# Side-chain replacements in a minibinder against an archaeal CopG domain protein

The target is a ribbon-helix-helix protein CopG domain-containing protein from Archaea.

Target sequence: MGATITTRVPDDIKKKIENISRIEHLDKSTVVRRLLSKAVKEWLIKNALEQYRDGKITIGKAANMVGIPLREMIAIAAKKGIPFQYSLDDLQEDFRAAQKEIKPSFHNHLSCKH

Starting binder sequence: SEEERQERIEMLKMEIMWTQLIKEKEKEMHDDAIDGHLAHGEASGMTAEQVAQKEKQAREYMEKQQKENKELIAKLEKQLAEAQQ

Co-folded model of the target and the binder:
């Protein structure tokens, strides 16, 4: 089940969407969804890398925030000329974070129920 | 009681599943980190020697984690078999 977002667009954008719809043989809704999905992903990558560059998060955390593999985020950073470091400490921190995410705390709730 | 036994069996199954997922995720993270350093280490200013040293440290840590996870799975599987008797 999807959600609805409503906005007004300039006439030139509407015409470009109609042209893309005709060229690709896709309905306008599909064109909009595809372009929006791509733009949102690009924004999330940029935002995560800005936080990494500012020293707020590790590059492993940046990859997790976007939902892409670490090697893909490293490749994007390299292509953008952003120096990266992935230390043993970063690896250990990411292992601990993954353990917490995979093993949820409902174990503690079972203990409380009994 | 039988209720407590069934709850223990389900808990053991979940812990085995979680430990298997952790083992797989940790290997994936290690392999990604190594591939990144091998493919892009020069972009980050690392020499070949620095990349090799980071790979060695990461591999040793990953092998330790994999061994610990494997031993835990074996222990949990033994406990599960005992609970199911």
């Amino acid at each position: 089940m999807g959600a609805t977002i409503t906005t007004r667009v300039p006439d030139d954008i509407k015409k470009k969407i109609e042209n893309i719809s005709r060229i690709e043989h896709l309905d306008k809704s599909t064109v909009v969804r595809r372009l929006l999905s791509k733009a949102v992903k690009e924004w999330l990558i940029k935002n995560a890398l800005e936080q990494y560059r500012d020293g707020k998060i590790t590059i492993g955390k940046a990859a997790n925030m976007v939902g892409i593999p670490l090697r893909e985020m490293i490749a994007i950073a390299a292509k953008k000329g952003i120096p990266f470091q992935y230390s043993l400490d970063d690896l250990q921190e990411d292992f601990r974070a993954a353990q917490k995410e995979i093993k949820p705390s409902f174990h503690n709730h079972l203990s409380c129920k009994h | 009681s039988e209720e407590e036994r069934q709850e223990r069996i389900e808990m053991l199954k979940m812990e085995i599943m979680w430990t298997q997922l952790i083992k797989e995720k940790e290997k994936e993270m290690h392999d990604d980190a190594i591939d990144g350093h091998l493919a892009h280490g020069e972009a980050s200013g690392m020499t070949a020697e620095q990349v090799a040293q980071k790979e060695k440290q990461a591999r040793e840590y990953m092998e330790k984690q994999q061994k610990e996870n494997k031993e835990l799975i074996a222990k949990l599987e033994k406990q599960l078999a005992e609970a199911q008797q």

None of these binders has been made or assayed, so every structure and outcome is a computed prediction.

## Trial 1: W18Q and A58L

In the starting binder, W18 on the first helix lies against target I102, K103 and P104, while A58 on the second helix only grazes target L88 and L91. If W18Q and A58L were made, binding would probably improve.

Binder Q18 keeps only faint contact with the target, but L58 settles against both target leucines, and binder Q57 also reaches L88. The larger hydrophobic side chain at 58 plausibly fills a gap, though the two replacements' contributions cannot be separated. Both are carried forward in the running best.

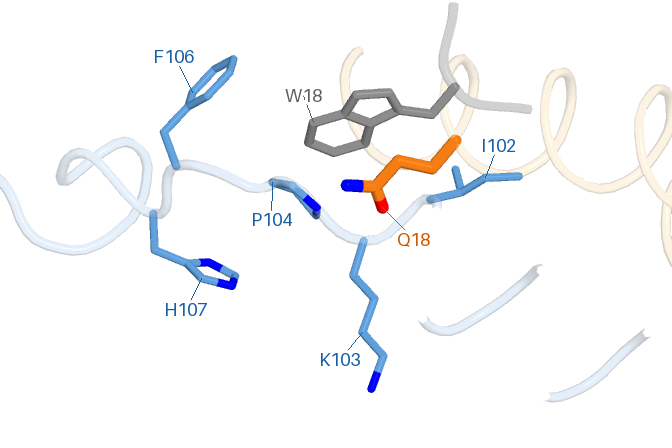
W18Q beside target I102, K103 and P104, with the old side chain in gray, the new one in orange and target residues in blue. Throughout, dashed lines are the polar contacts of just the one model drawn; the discussion ignores those that don't recur across predictions.

## Trial 2: H37D

Binder H37, on the first helix, rests against target F84 and Y86 and hydrogen-bonds to the Y86 backbone. Following H37D, predicted affinity falls sharply relative to the running best.

The variant cannot be placed reliably on the target. Aspartate is short and charged, so it probably covers these aromatic rings poorly and is costly to remove from water. H37 stays.

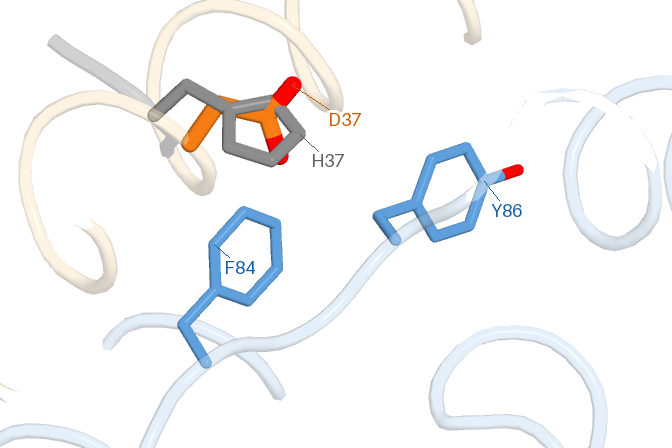
H37D laid onto the earlier design's pose, beside target F84 and Y86.

## Trial 3: Q18F and D32Y

Binder Q18 brushes target I102 and P104. Further along the first helix, D32 touches target L70 and R71, forming a salt bridge with R71 and a hydrogen bond to its backbone. With Q18F and D32Y, the modelled binder appears to bind far less tightly.

No dependable complex emerges. Tyrosine lacks the compact shape and negative charge that suit aspartate to a site beside arginine, which may explain the loss, although Q18F could contribute. Neither is kept.

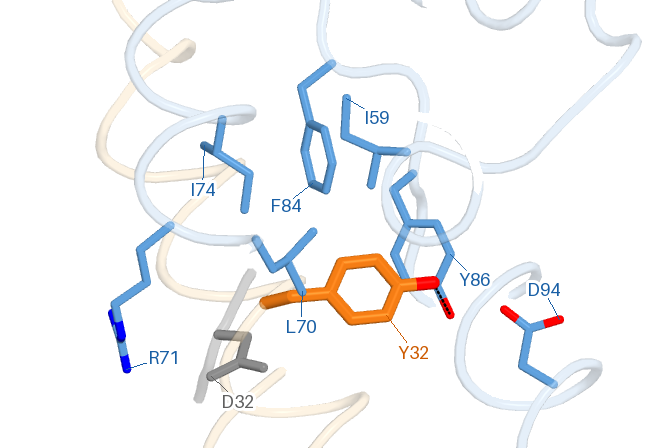
D32Y among target residues including L70, R71 and I74.

## Trial 4: K25V and E26Q

On the binder's first helix, K25 skims target A98 and I102, while E26 lies against target F95 and hydrogen-bonds to Q99. The pair K25V and E26Q is predicted to leave a weaker binder.

Binder V25 remains peripheral, and Q26 keeps target F95 but loses the bond to Q99. Elsewhere, binder H37 loses its backbone hydrogen bond, and Q57 and L58 slip off target L88. Losing hold of Q99 may matter, as may valine's poor fit to a helix. The running best is unchanged.

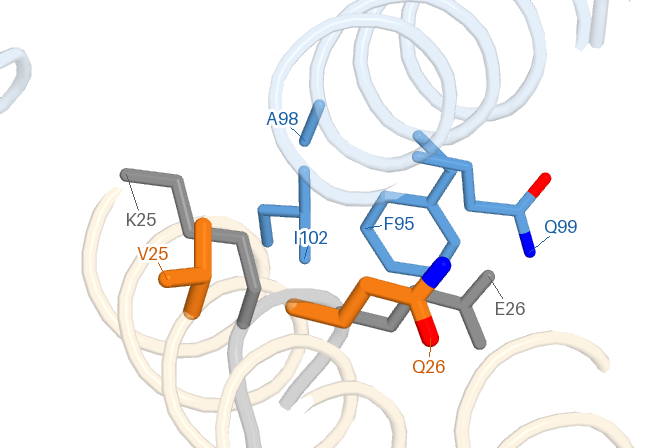
E26Q and K25V with target F95, A98, Q99 and I102.

## Trial 5: M29L and D32Y

Binder M29, on the first helix, sits against target D94 and F95, and binder D32 pairs with target R71. If M29L and D32Y were made, binding would probably be severely compromised.

The binder has no trustworthy placement. Leucine preserves methionine's hydrophobic character, so suspicion falls on D32Y, shared with trial 3, though neither trial isolates it. Both replacements are dropped.

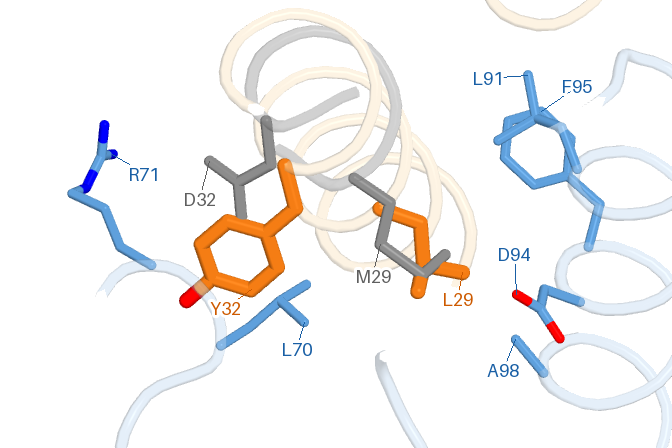
M29L and D32Y near target L70, R71, D94 and F95.

## Trial 6: I22E and L58F

Binder I22, on the first helix, contacts target Q99 and I102, while binder L58 meets target L88 and L91. After I22E and L58F, computed affinity drops far below that of the running best.

The bound arrangement is too uncertain to interpret. Glutamate would bring a charge to a hydrophobic contact, and phenylalanine might crowd a space that fits leucine. Either could be responsible, and neither is retained.

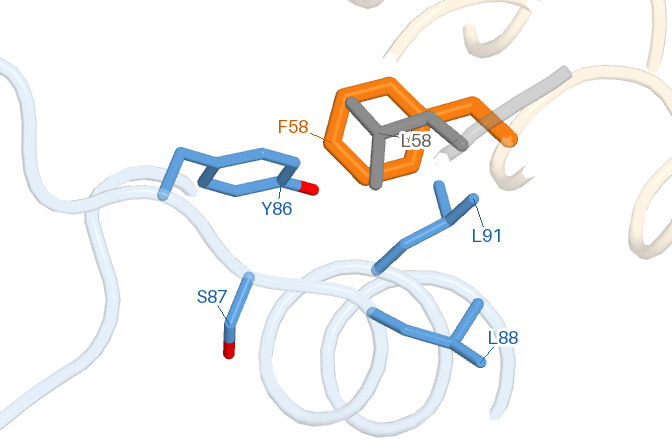
L58F beside target Y86, S87, L88 and L91.

## Trial 7: I22Q and Q57Y

Binder I22 leans on target Q99 and I102, and Q57, on the binder's second helix, touches target L88. With I22Q and Q57Y, the binder is expected to bind much less tightly.

No convincing complex is predicted. Two polar replacements at 22 have now accompanied large losses, suggesting that target I102 needs a hydrophobic partner there. Each came with a second replacement, however, so the inference is tentative. The running best stands.

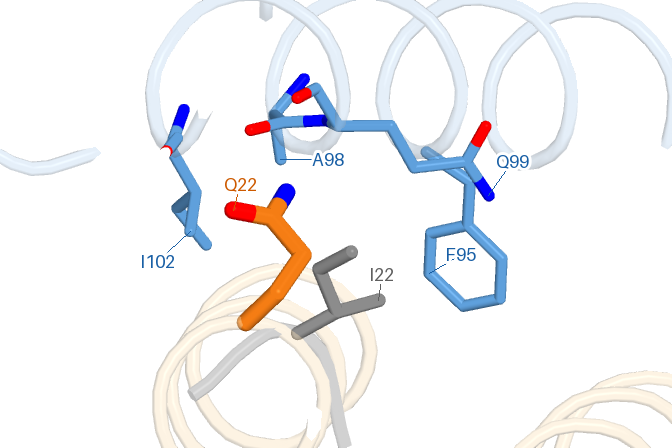
I22Q laid onto the earlier design's pose, with target F95, A98, Q99 and I102.

## Trial 8: A33V

Binder A33, on the first helix, presents its methyl group to target Y86. A33V leaves the design a stronger binder in the prediction.

Valine contacts the same tyrosine, and its extra methyl groups probably fill the space more completely. The gain comes even though binder H37 loses its hydrogen bond to the target Y86 backbone. A33V joins the running best.

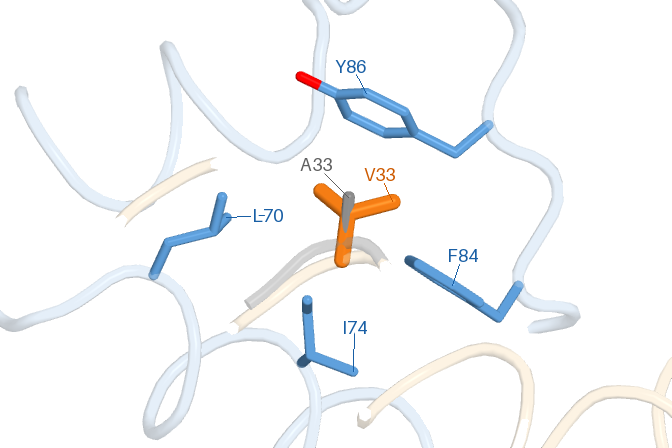
A33V among target L70, I74, F84 and Y86.

## Trial 9: M29N and D32Y

Binder M29 touches target D94 and F95, while binder D32 engages target L70 and R71. If M29N and D32Y were made, binding would probably suffer greatly.

The variant finds no reliable position on the target. D32Y has now fared badly alongside three different replacements, which strengthens the case against it, although a short, polar asparagine could also cover target F95 poorly. The pair is set aside.

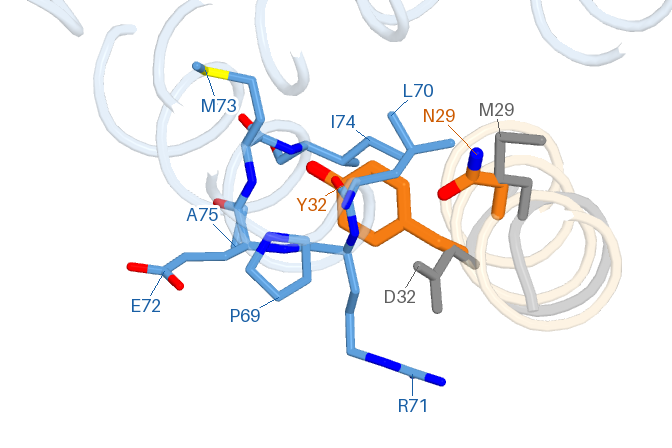
D32Y and M29N laid onto the earlier design's pose, with target residues including L70, R71 and I74.

## Trial 10: M29I and H37L

Binder M29 lies against target D94 and F95, and binder H37 now rests on target F84 alone. Following M29I and H37L, predicted affinity increases over the running best.

Binder I29 and L37 keep the same partners, so the contacts alone do not explain the gain. Leucine may suit the nonpolar ring of target F84 better than a histidine that has lost its hydrogen bond, and isoleucine may have less flexibility to give up than methionine. Both are carried forward and share the credit.

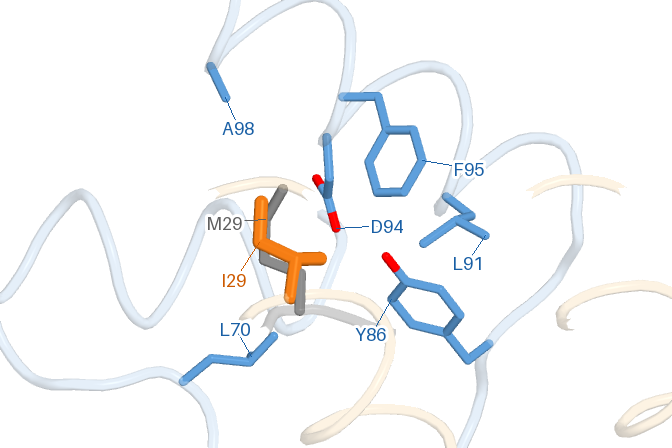
M29I surrounded by target residues including L91, D94 and F95.

## Trial 11: L37A and S44N

Binder L37 covers target F84. Late in the first helix, S44 touches target P83 and F84 and hydrogen-bonds to the F84 backbone. With L37A and S44N, the modelled binder appears to hold the target far less tightly.

Binder A37 scarcely reaches target F84, while N44 keeps its contact and hydrogen bond there but loses target P83. Thinner packing against this target loop is the likely cause, through either replacement or both. Neither is adopted.

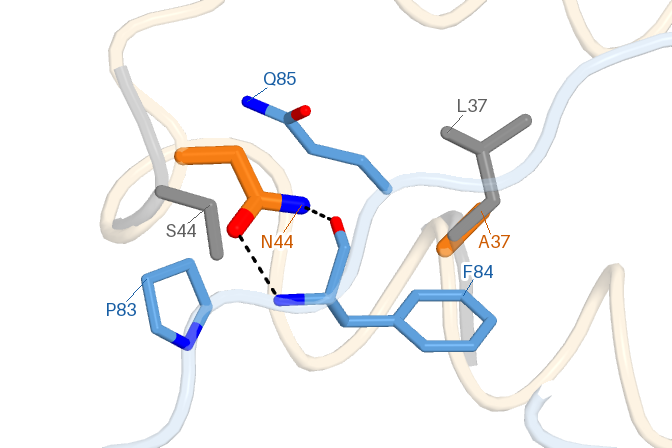
S44N and L37A beside target P83, F84 and Q85.

## Trial 12: Q18V

In the running best, binder Q18 lies against target I102 and K103. Q18V is predicted to leave an about equally good binder.

Valine contacts target F106 instead. Trading partners with so little effect suggests a forgiving position at the edge of the interface. Q18 is retained.

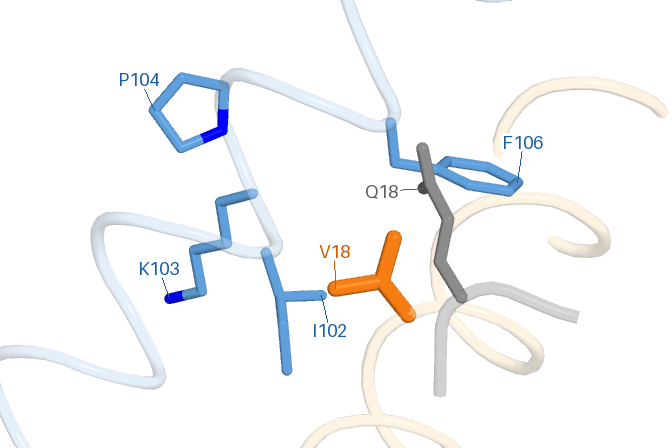
Q18V with target I102, K103, P104 and F106.

## Trial 13: Q18V and E26Y

Binder Q18 touches target I102 and K103, while binder E26 meets target F95 and hydrogen-bonds to Q99. If Q18V and E26Y were made, binding would probably be almost untouched.

Binder V18 contacts target K103, and binder K25 gains contact with target I102. The new tyrosine lies along target F95 and Q99 and still hydrogen-bonds to Q99, so it seems to do glutamate's job without a clear advantage. The running best remains.

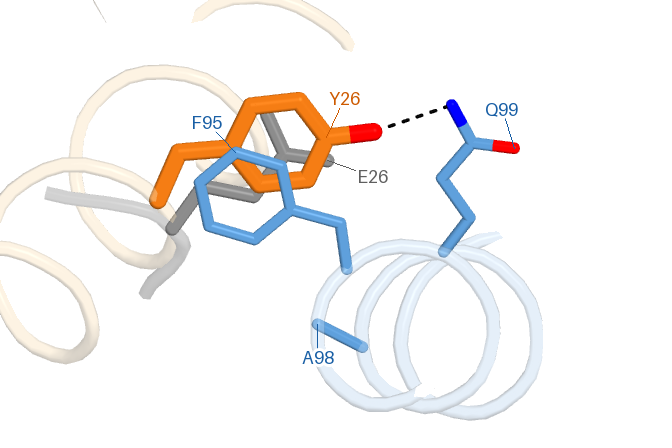
E26Y beside target F95, A98 and Q99.

## Trial 14: E4D and K25E

Binder E4, early in the first helix, has no lasting contact with the target, and K25 only grazes target A98 and I102. After E4D and K25E, computed affinity is roughly maintained.

Both positions stay as detached as before, which probably explains why even a charge reversal is tolerated. A salt bridge appears between binder E15 and target K103, without evident net benefit. Neither replacement is kept.

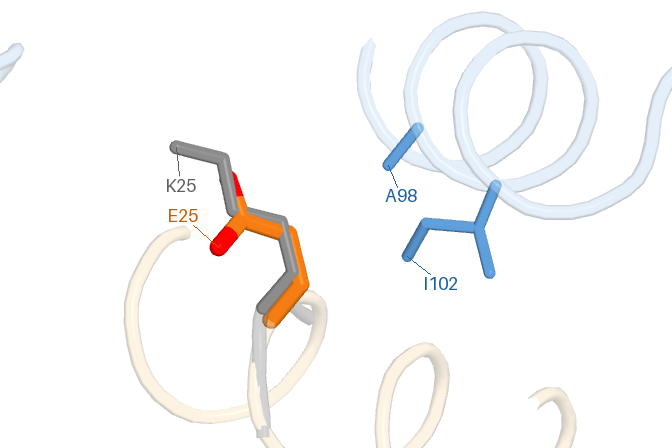
K25E near target A98 and I102.

## Trial 15: V33R

Binder V33 nestles against target Y86. With V33R, the binder is predicted to bind far less tightly.

Arginine touches target L70 and Y86 and forms a salt bridge with D94, and binder M46 gains contact with target F84. However, binder D32 loses its packing against target L70 and R71. Fitting a long, charged side chain into this largely hydrophobic site probably costs more than the salt bridge returns. V33 stays.

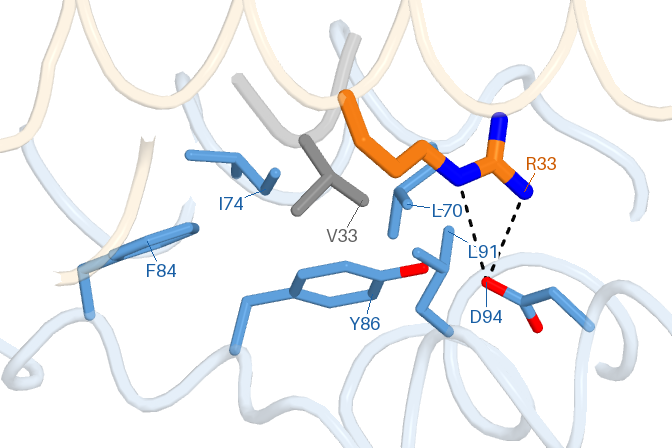
V33R among target residues including L70, Y86 and D94.

## Trial 16: D32L and G36I

Binder D32 contacts target L70 and R71 and hydrogen-bonds to the R71 backbone. One helical turn along, G36 lightly brushes target I74 and F84. Together, D32L and G36I are expected to leave a much weaker binder.

Binder I36 reaches target I59, I74 and F84, and binder H40 gains a hydrogen bond to the target I82 backbone. Yet binder L32 hardly meets target L70 and loses R71. That loss may outweigh the gains, consistent with the D32Y trials, or the added bulk at 36 may disturb the fit. Both are discarded.

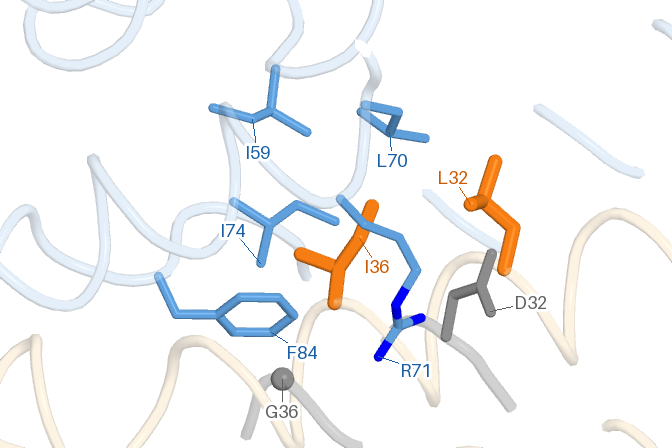
D32L and G36I with target I59, L70, R71, I74 and F84.

## Trial 17: E26F and H30Y

Binder E26 touches target F95 and hydrogen-bonds to Q99, while H30, on the same binder helix, skims target L91 and F95. If E26F and H30Y were made, binding would probably change little.

Binder Y30 remains marginal, and F26 lies against target F95 and Q99 without the hydrogen bond. Packing against Q99 may substitute for that bond, whereas the glutamine of trial 4 offered neither. The running best is unchanged.

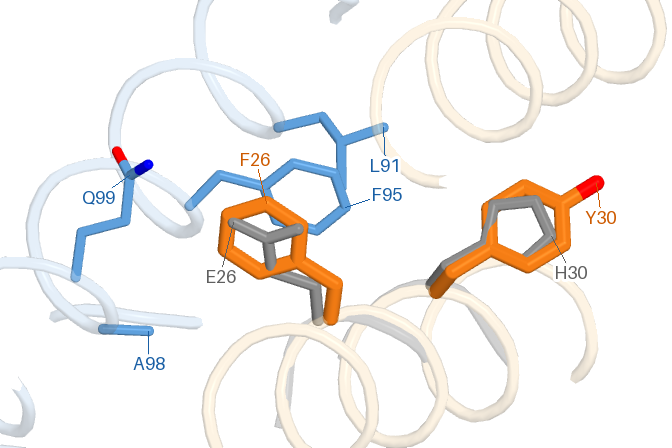
E26F and H30Y beside target L91, F95, A98 and Q99.

## Trial 18: I29V

Binder I29 rests against target D94 and F95. Following I29V, predicted affinity stays about level with the running best.

The shorter valine gives up target D94 but keeps F95, and binder K25 gains contact with target A98. The phenylalanine therefore seems the more important partner for position 29. I29 is retained.

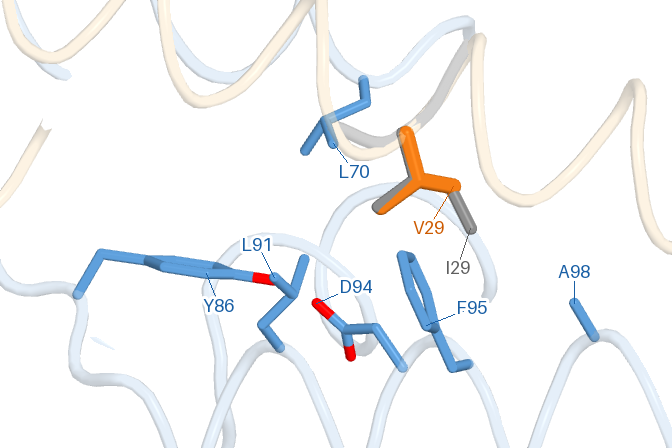
I29V among target residues including D94, F95 and A98.

## The overall best design

The best design is that of trial 10, carrying W18Q, M29I, A33V, H37L and A58L. It is predicted to bind far better than the start, and its interface is modelled with confidence.

Final binder sequence: SEEERQERIEMLKMEIMQTQLIKEKEKEIHDDVIDGLLAHGEASGMTAEQVAQKEKQLREYMEKQQKENKELIAKLEKQLAEAQQ

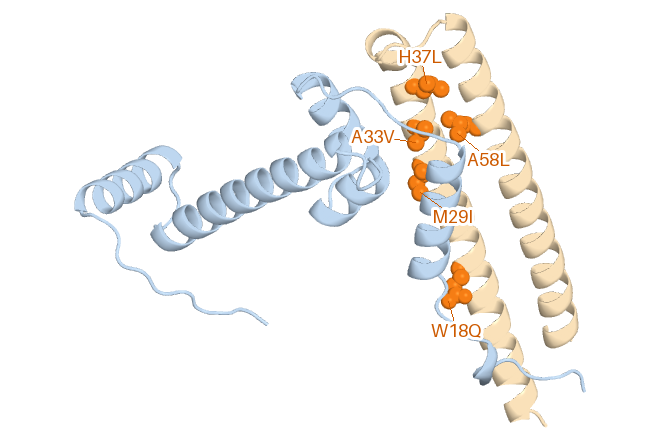
The whole final complex, with the target in pale blue, the binder in pale orange and side chains that differ from the start as orange spheres.

## What this target wants from a binder

The predictions favor medium-sized aliphatic side chains along the target's hydrophobic surface: binder I22 against target I102, isoleucine or valine at 29 against F95, V33 against Y86, L37 against F84, and L58 against L88 and L91. Among the gains, only A33V is isolated. Binder L21, H40, Y61 and M62 extend this surface, with Y61 spanning target L88, L91, Q92 and F95, but no trial varies them.

They also favor keeping two small polar residues that hydrogen-bond to the target's backbone, binder D32 at target R71 and binder S44 at target F84, though both were only replaced in pairs. Binder position 26 accepts glutamate, tyrosine or phenylalanine, each engaging both target F95 and Q99. Binder positions 4, 18, 25 and 30 each tolerate some change.

The predictions argue against arginine at binder position 33 and aspartate at 37. Less certainly, they argue against polar residues at 22, tyrosine or leucine at 32, and shrinking 37 to alanine. Added contacts are not expected to help when they come at the expense of the binder's hold on target L70 and R71.